Student: What surface does this minibinder cover on its target, the DUF6816 domain-containing protein from Limnothrix?

Target sequence: MAWLGWPSVAQAGPLLDRVNAFPYWVTKPPTKPATGDLIYPPWVAGDWQVTSTLLELSAPFAPEIVTPGFESNRSLLGQPVSFAVRFGPQTIAPALSAFPLRKYQPPDRAPIVADRALNGLNIAAAYLGRGAIAGVVADPGNPNEQILKLANQRALVSTVTDRASETPSDRRFLATEVIVQSFQNEGTQQGRSVYANAVETTTDYRRIAPDAIEADQFTAVYLAPRDRYASVTRNRPVALYHYRLTLQAIAPEVNPPP

Starting binder: MAKELSEEQLRELLAALQPMLSQMNALQGGPEDPDDALRIRIFSEDDGSVRLEFSNAAGELSRDFDSFEDAIDHLRNFANQ

Co-folded model of the target and the binder:
Amino acid sequence: MAWLGWPSVAQAGPLLDRVNAFPYWVTKPPTKPATGDLIYPPWVAGDWQVTSTLLELSAPFAPEIVTPGFESNRSLLGQPVSFAVRFGPQTIAPALSAFPLRKYQPPDRAPIVADRALNGLNIAAAYLGRGAIAGVVADPGNPNEQILKLANQRALVSTVTDRASETPSDRRFLATEVIVQSFQNEGTQQGRSVYANAVETTTDYRRIAPDAIEADQFTAVYLAPRDRYASVTRNRPVALYHYRLTLQAIAPEVNPPP
Amino acid sequence: MAKELSEEQLRELLAALQPMLSQMNALQGGPEDPDDALRIRIFSEDDGSVRLEFSNAAGELSRDFDSFEDAIDHLRNFANQ
């Protein structure tokens, strides 16, 4: 309340307060409905080798309410995973082919966004491991694909519904997003969601050198409103995870010294 | 699928995917175009074998497992390899 009536104190914003309160979160994050893409500071631009390490996890309503598989995730403590990511100038999606793109040179001051498709695929490859096969397009002679058309295909769908961000300094950026995740039937006209949760991801990025970023990522899982325990938990997280990320620039240098 | 996965199996799968999804949620941002979102699909057969498939505008990846439990075990233990 005082923050709303006192704009000059916005320098210590609600996301910084939230990160400092982890793991004692008792409300969903202070966000607004998401529109457009998340915009990053210019110093995030470039290609980065990320190493992510799980530092802690907890279930505030244990033992009565524990997400399936939560205790199995404890084996990941201290175990790094690495992948490459890219943040670059926001590009205008090509207008339908009837509108030629102006020479597709983003302005020098184009907003920086994540390369969502590339990052998602790179992360998936890291977790799927060396047995992954690229380019698995439908094989017409594959019995599994024929069976899948008859047996209700499922897909995990993630949708960002809410977002907030803060820039406390020229070397620090905080963002939070709330994502609804659900498994849905894909190969039928039913369109029915089978299971859904909301997930908060709050990330605190810090530029520690021209070619290095350190971040802390906090994930909170919330029950869907129709879950049988939703009235008990009342928008409090049922699982919490804290990852430490290191981002090292991949040549070419995209964050030159000042 | 020849046999639908139970709601409990889907919750177990989502929990096992949570470390990956946390990275994606933080580092991929929200998709402006739904077609850019990573689609995660699971296919199962009568013999119990399972295929996980990941796809978006950048490409497709898949991996086969002898069972649903093997897929879950992989996702939970890949970092301990």

Tutor: Its first helix lies between the target's sheet and helices, against many aromatic and aliphatic side chains, while two binder strands pair with target backbone nearby. All structures and effects on binding here come from computation, not experiment. Each step mutates the incumbent, the best design so far, and is compared with it.

Student: What does F78->P do?

Tutor: The predicted effect is positive, and this variant becomes the incumbent. In a binder loop, F78 rests against target V81 and Y127; proline keeps Y127 and trades V81 for L76. Binder Q18 also gains a hydrogen bond to target Q181. Proline may restrain the loop while still offering this patch a nonpolar surface.

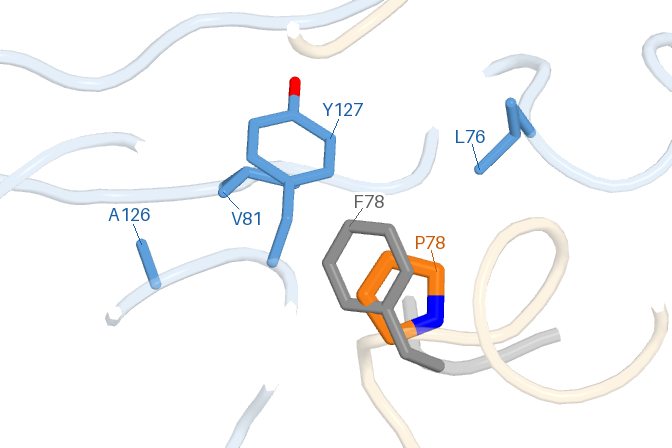
F78->P near target L76, V81 and Y127, with the old side chain gray, the new one orange and target residues blue. These views use one predicted model apiece and draw its polar contacts as dashes; the text counts only contacts that most of the models share.

Student: And E4->Y?

Tutor: The predicted effect is neutral, so E4 stays. This loop glutamate forms a salt bridge with target R154. Tyrosine instead lies against R154 and hydrogen-bonds to the target's A151 backbone, plausibly an even exchange.

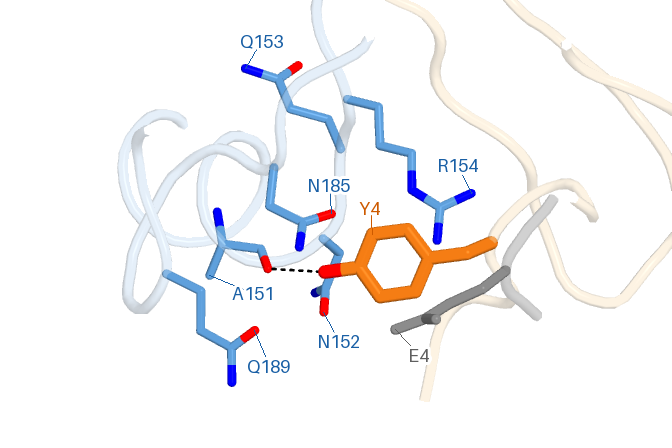
E4->Y beside target A151 and R154.

Student: How about R41->Q, I42->A and A58->L together?

Tutor: Their predicted effect is negative, and none is kept. In the first strand, Q41 replaces a salt bridge to target E186 with a hydrogen bond to Q153, while A42 keeps its backbone bond to target R154 but loses the packing. In a loop, L58 adds target L118. The strand's losses may outweigh that gain, but no mutation is isolated.

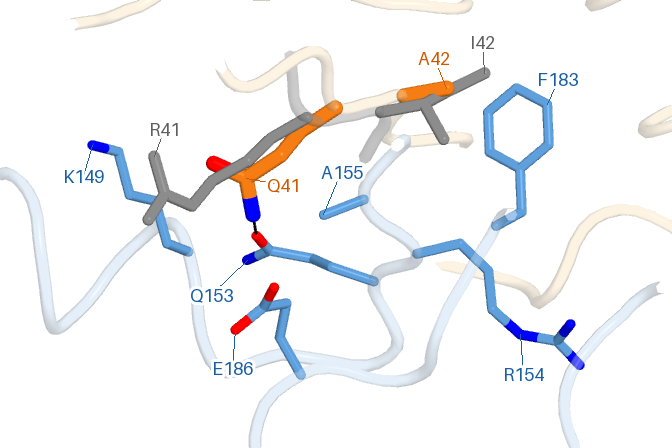
R41->Q and I42->A near target Q153, R154 and E186.

Student: What happens with Q28->A?

Tutor: It has a positive predicted effect and joins P78 in the incumbent. This first-helix position switches from target R116 to N119, and binder N25 and L38 gain hydrogen bonds to target S158, though other polar contacts go. Small, helix-favoring alanine may help the segment settle.

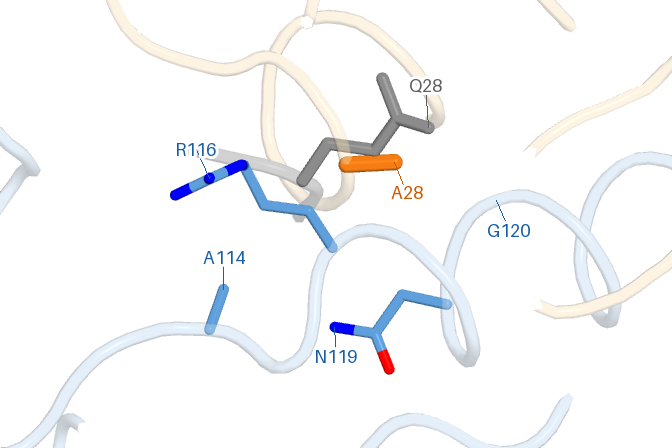
Q28->A beside target R116 and N119.

Student: And E7->W with F43->T and L75->E?

Tutor: The predicted effect is strongly negative; the incumbent stands. In the first helix, position 7 moves from target Y195 to V194. On the strand, T43 loses phenylalanine's contact with target K149. In the second helix, E75 brings a charge near target Y127 and L128, which could be costly in nonpolar surroundings, though any of the three may contribute.

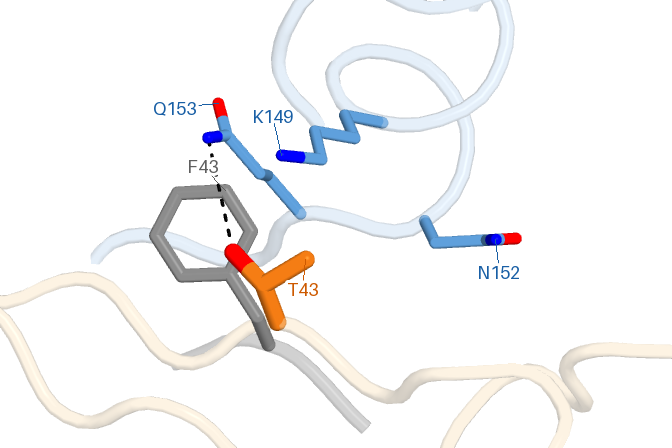
F43->T near target K149 and Q153.

Student: What about I42->V?

Tutor: Essentially no change is predicted, and isoleucine remains. Valine preserves the backbone bond and packing with target R154 but no longer reaches A155 or F183. Both side chains suit strands, so the pairing may matter more than the reach.

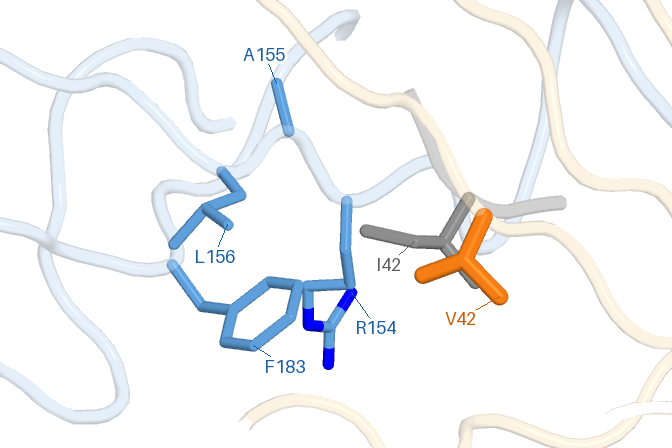
I42->V beside target R154, A155 and F183.

Student: How does G30->A fare?

Tutor: Its predicted effect is strongly negative, so it is set aside. The loop glycine only grazes target R116, V160 and R163. Alanine sits against V160, but binder N25 and L38 lose their hydrogen bonds to target S158. With its present neighbors, the loop may accommodate a methyl group poorly.

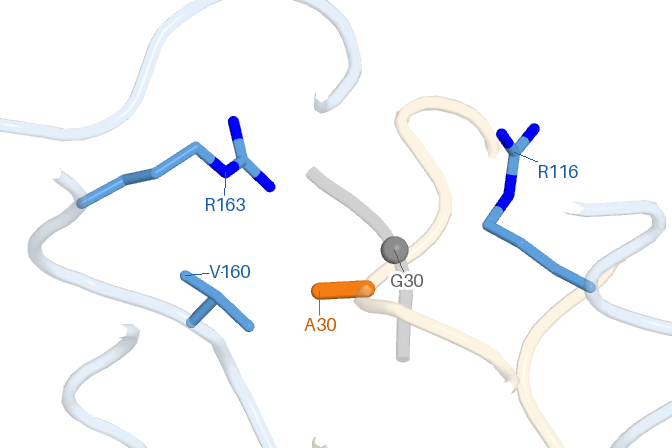
G30->A near target R116, V160 and R163.

Student: And R11->M, P19->F and E45->Y?

Tutor: Together they give a negative predicted effect and are dropped. In the first helix, M11 retains target P68 and Y195, while F19 adds target S52, L54 and V81 to proline's contacts. On the strand, Y45 meets target K149 more closely. Elsewhere, binder D36 loses its salt bridge to target R116. The cause is unclear, but more packing does not guarantee improvement.

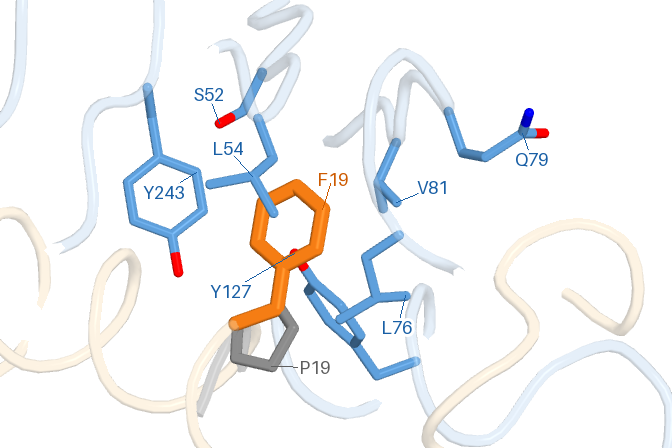
P19->F among target S52, L54, V81 and Y127.

Student: What does R76->N do?

Tutor: Its predicted effect is neutral, leaving the incumbent in place. Both second-helix residues touch target S72 and hydrogen-bond to N73. A bond to the target's G69 backbone gives way to one from the binder backbone to target S75, perhaps balancing out.

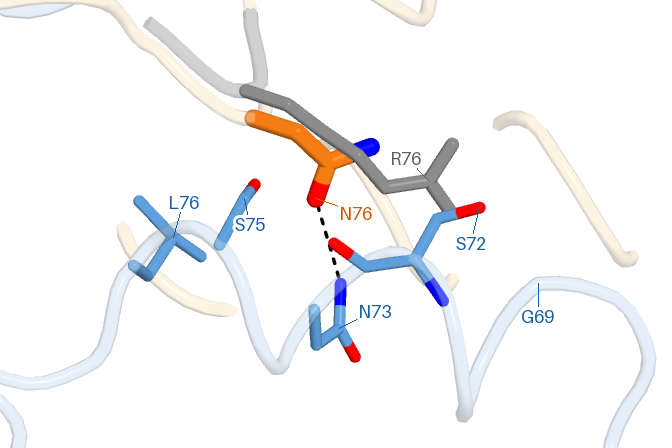
R76->N near target G69, S72, N73 and S75.

Student: And E32->A, I42->V and Q81->S?

Tutor: The prediction hardly moves, so none is adopted. Loop position 32 is peripheral with either residue, V42 again keeps its pairing with target R154, and the binder's terminal residue shifts from target G129 to R130.

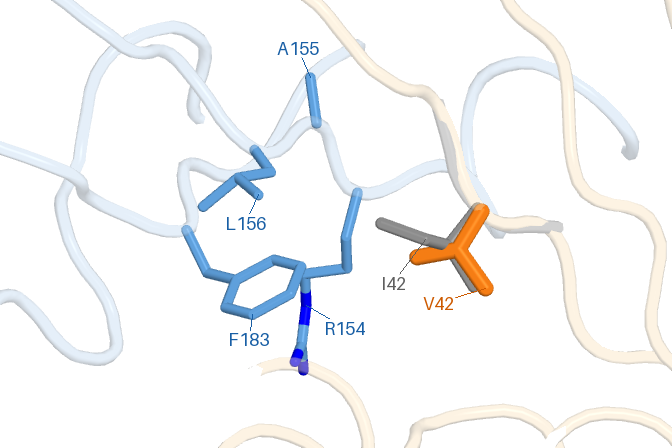
I42->V with target R154, L156 and F183.

Student: What about Q18->M, A28->W and H74->M?

Tutor: A large negative effect is predicted, and the set is rejected. In the first helix, M18 gains nonpolar contacts but gives up glutamine's hydrogen bond to target Y243, and bulky W28 meets target R116 instead of N119. In the second, M74 still touches target Y127 and L128 but lacks histidine's bonds to their backbone. Lost polar contacts and added bulk are both plausible causes.

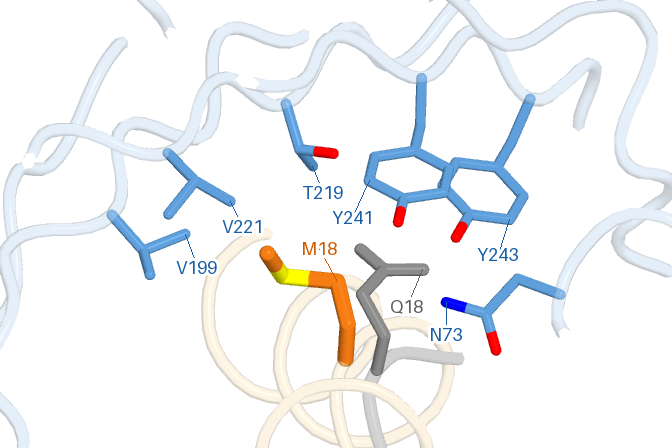
Q18->M among target V199, V221, Y241 and Y243.

Student: And R11->E, L27->F and E32->A?

Tutor: The combined predicted effect is neutral; the incumbent stays. E11 retains target P68 and Y195 despite the reversed charge, and A32 has no lasting contact. In the first helix, F27 keeps leucine's contacts with target F83 and V85, adding others including F87, I123 and L245. That pocket seems to have room for a ring.

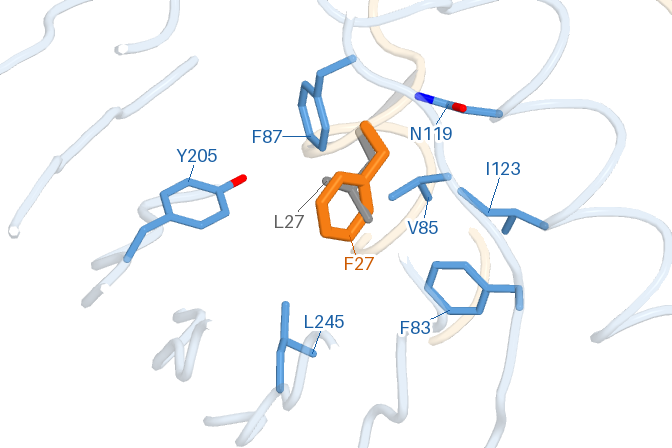
L27->F among target F83, V85, F87 and L245.

Student: How does Q81->I compare?

Tutor: It comes out about level in the predictions and is not kept. The terminal residue leaves target G129 for the nonpolar L76, V81 and Y127. However, the binder shifts, and its E4 loses the salt bridge to target R154, so gains and losses may cancel.

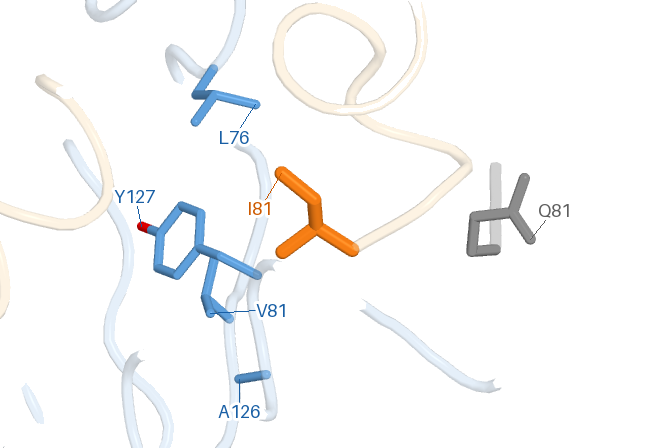
Q81->I near target L76, V81 and Y127, with the old binder laid onto the new pose.

Student: And A58->W?

Tutor: Here the predicted effect is negative, so A58 remains. Alanine tucks against target A117 and L121, whereas tryptophan touches only A117. The large ring probably fits poorly where this loop meets the target helix.

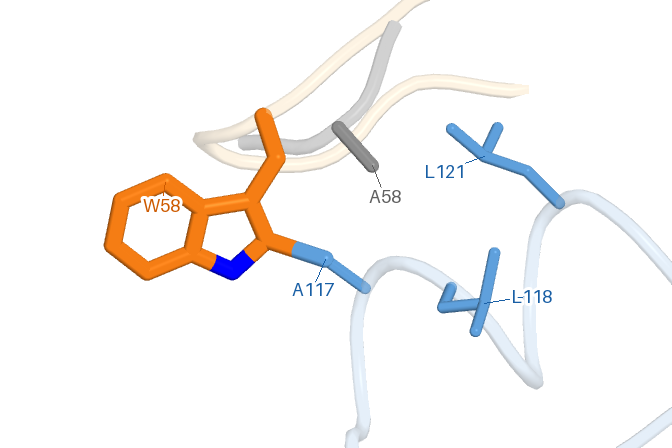
A58->W beside target A117, L118 and L121.

Student: What about A26->S?

Tutor: No real effect is predicted, and alanine stays. It makes only glancing contacts from the first helix, while serine hydrogen-bonds to target T203 and, through its backbone, Y40. Those bonds may just repay the cost of taking a hydroxyl out of water.

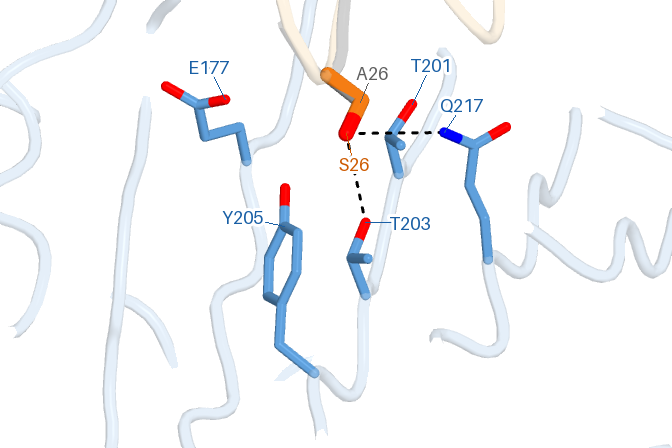
A26->S near target T201, T203 and Y205.

Student: And L27->D?

Tutor: The predicted effect is strongly negative, and leucine is retained. Aspartate loses the packing against target F83 and V85, along with the backbone bond to N119. A short, charged side chain is likely ill suited to a greasy pocket that accepts leucine or phenylalanine.

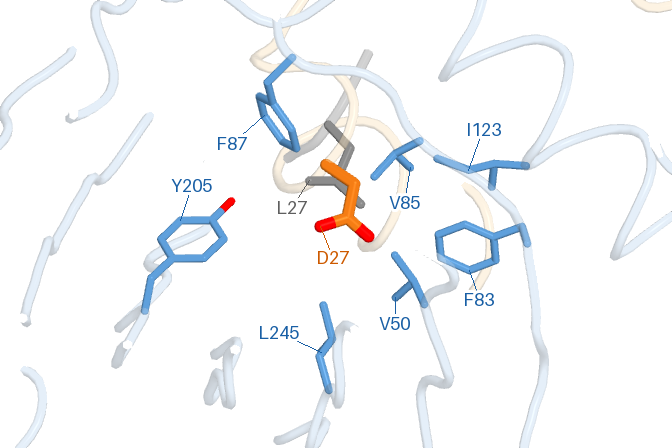
L27->D among target F83, V85, F87 and I123.

Student: What does R63->S do?

Tutor: It has a large negative predicted effect and is discarded. From the third strand, arginine hydrogen-bonds to the target's L128 backbone and lies along G131 and A132. Serine scarcely reaches them, suggesting this position needs a long hydrogen-bond donor.

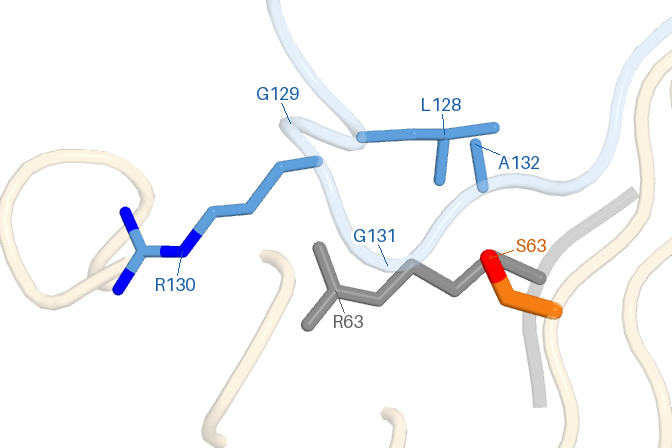
R63->S near target L128, G131 and A132.

Student: And G30->A, L38->P and R76->N together?

Tutor: The predicted effect is positive, and all three enter the incumbent. Where glycine made little contact, A30 now rests on target T159, V160 and I179. Loop residue P38, lacking an amide hydrogen, gives up leucine's backbone bond to target S158. N76 again exchanges target G69 for S75. Alone, G30->A is strongly negative and R76->N neutral, so proline may reshape the loop to suit alanine, although no variant isolates L38->P.

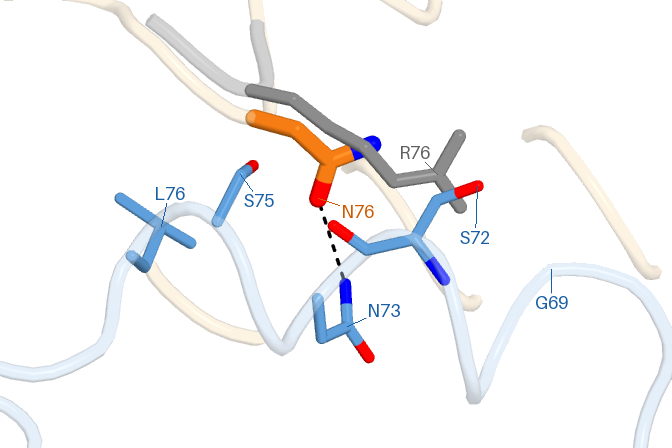
R76->N beside target S72, N73 and S75.

Student: Which design ranks best overall?

Tutor: This incumbent, carrying Q28->A, G30->A, L38->P, R76->N and F78->P. Relative to the start, the predicted effect is strongly positive.

Final binder: MAKELSEEQLRELLAALQPMLSQMNALAGAPEDPDDAPRIRIFSEDDGSVRLEFSNAAGELSRDFDSFEDAIDHLNNPANQ

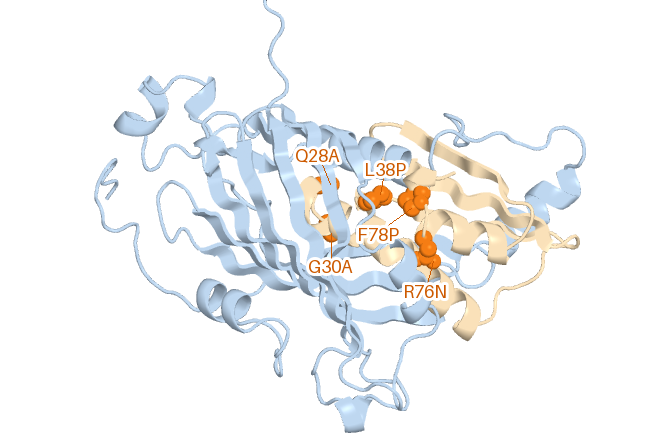
The final complex, with the target pale blue, the binder pale orange and side chains that differ from the start as orange spheres.

Student: So what does this target want from a binder?

Tutor: The predictions favor a helix with nonpolar anchors: binder L10 and L14 on target F183, M20 and M24 on target A124, and a sizable hydrophobic residue at 27 against target F83 and V85. Polar groups sit among them, with binder Q18 bonding to target Q181 and Q23 to target S52 and Q217. Alongside, binder positions 40, 42, 60 and 62 pair with target backbone, while binder R63 and H74 donate hydrogen bonds around target L128.

They also favor small residues at binder positions 28 and 58, proline at 78, and alanine at 30 when accompanied by P38 and N76. They argue against aspartate at 27, a short side chain at 63, tryptophan at 58, and adding bulk merely to touch more of the target.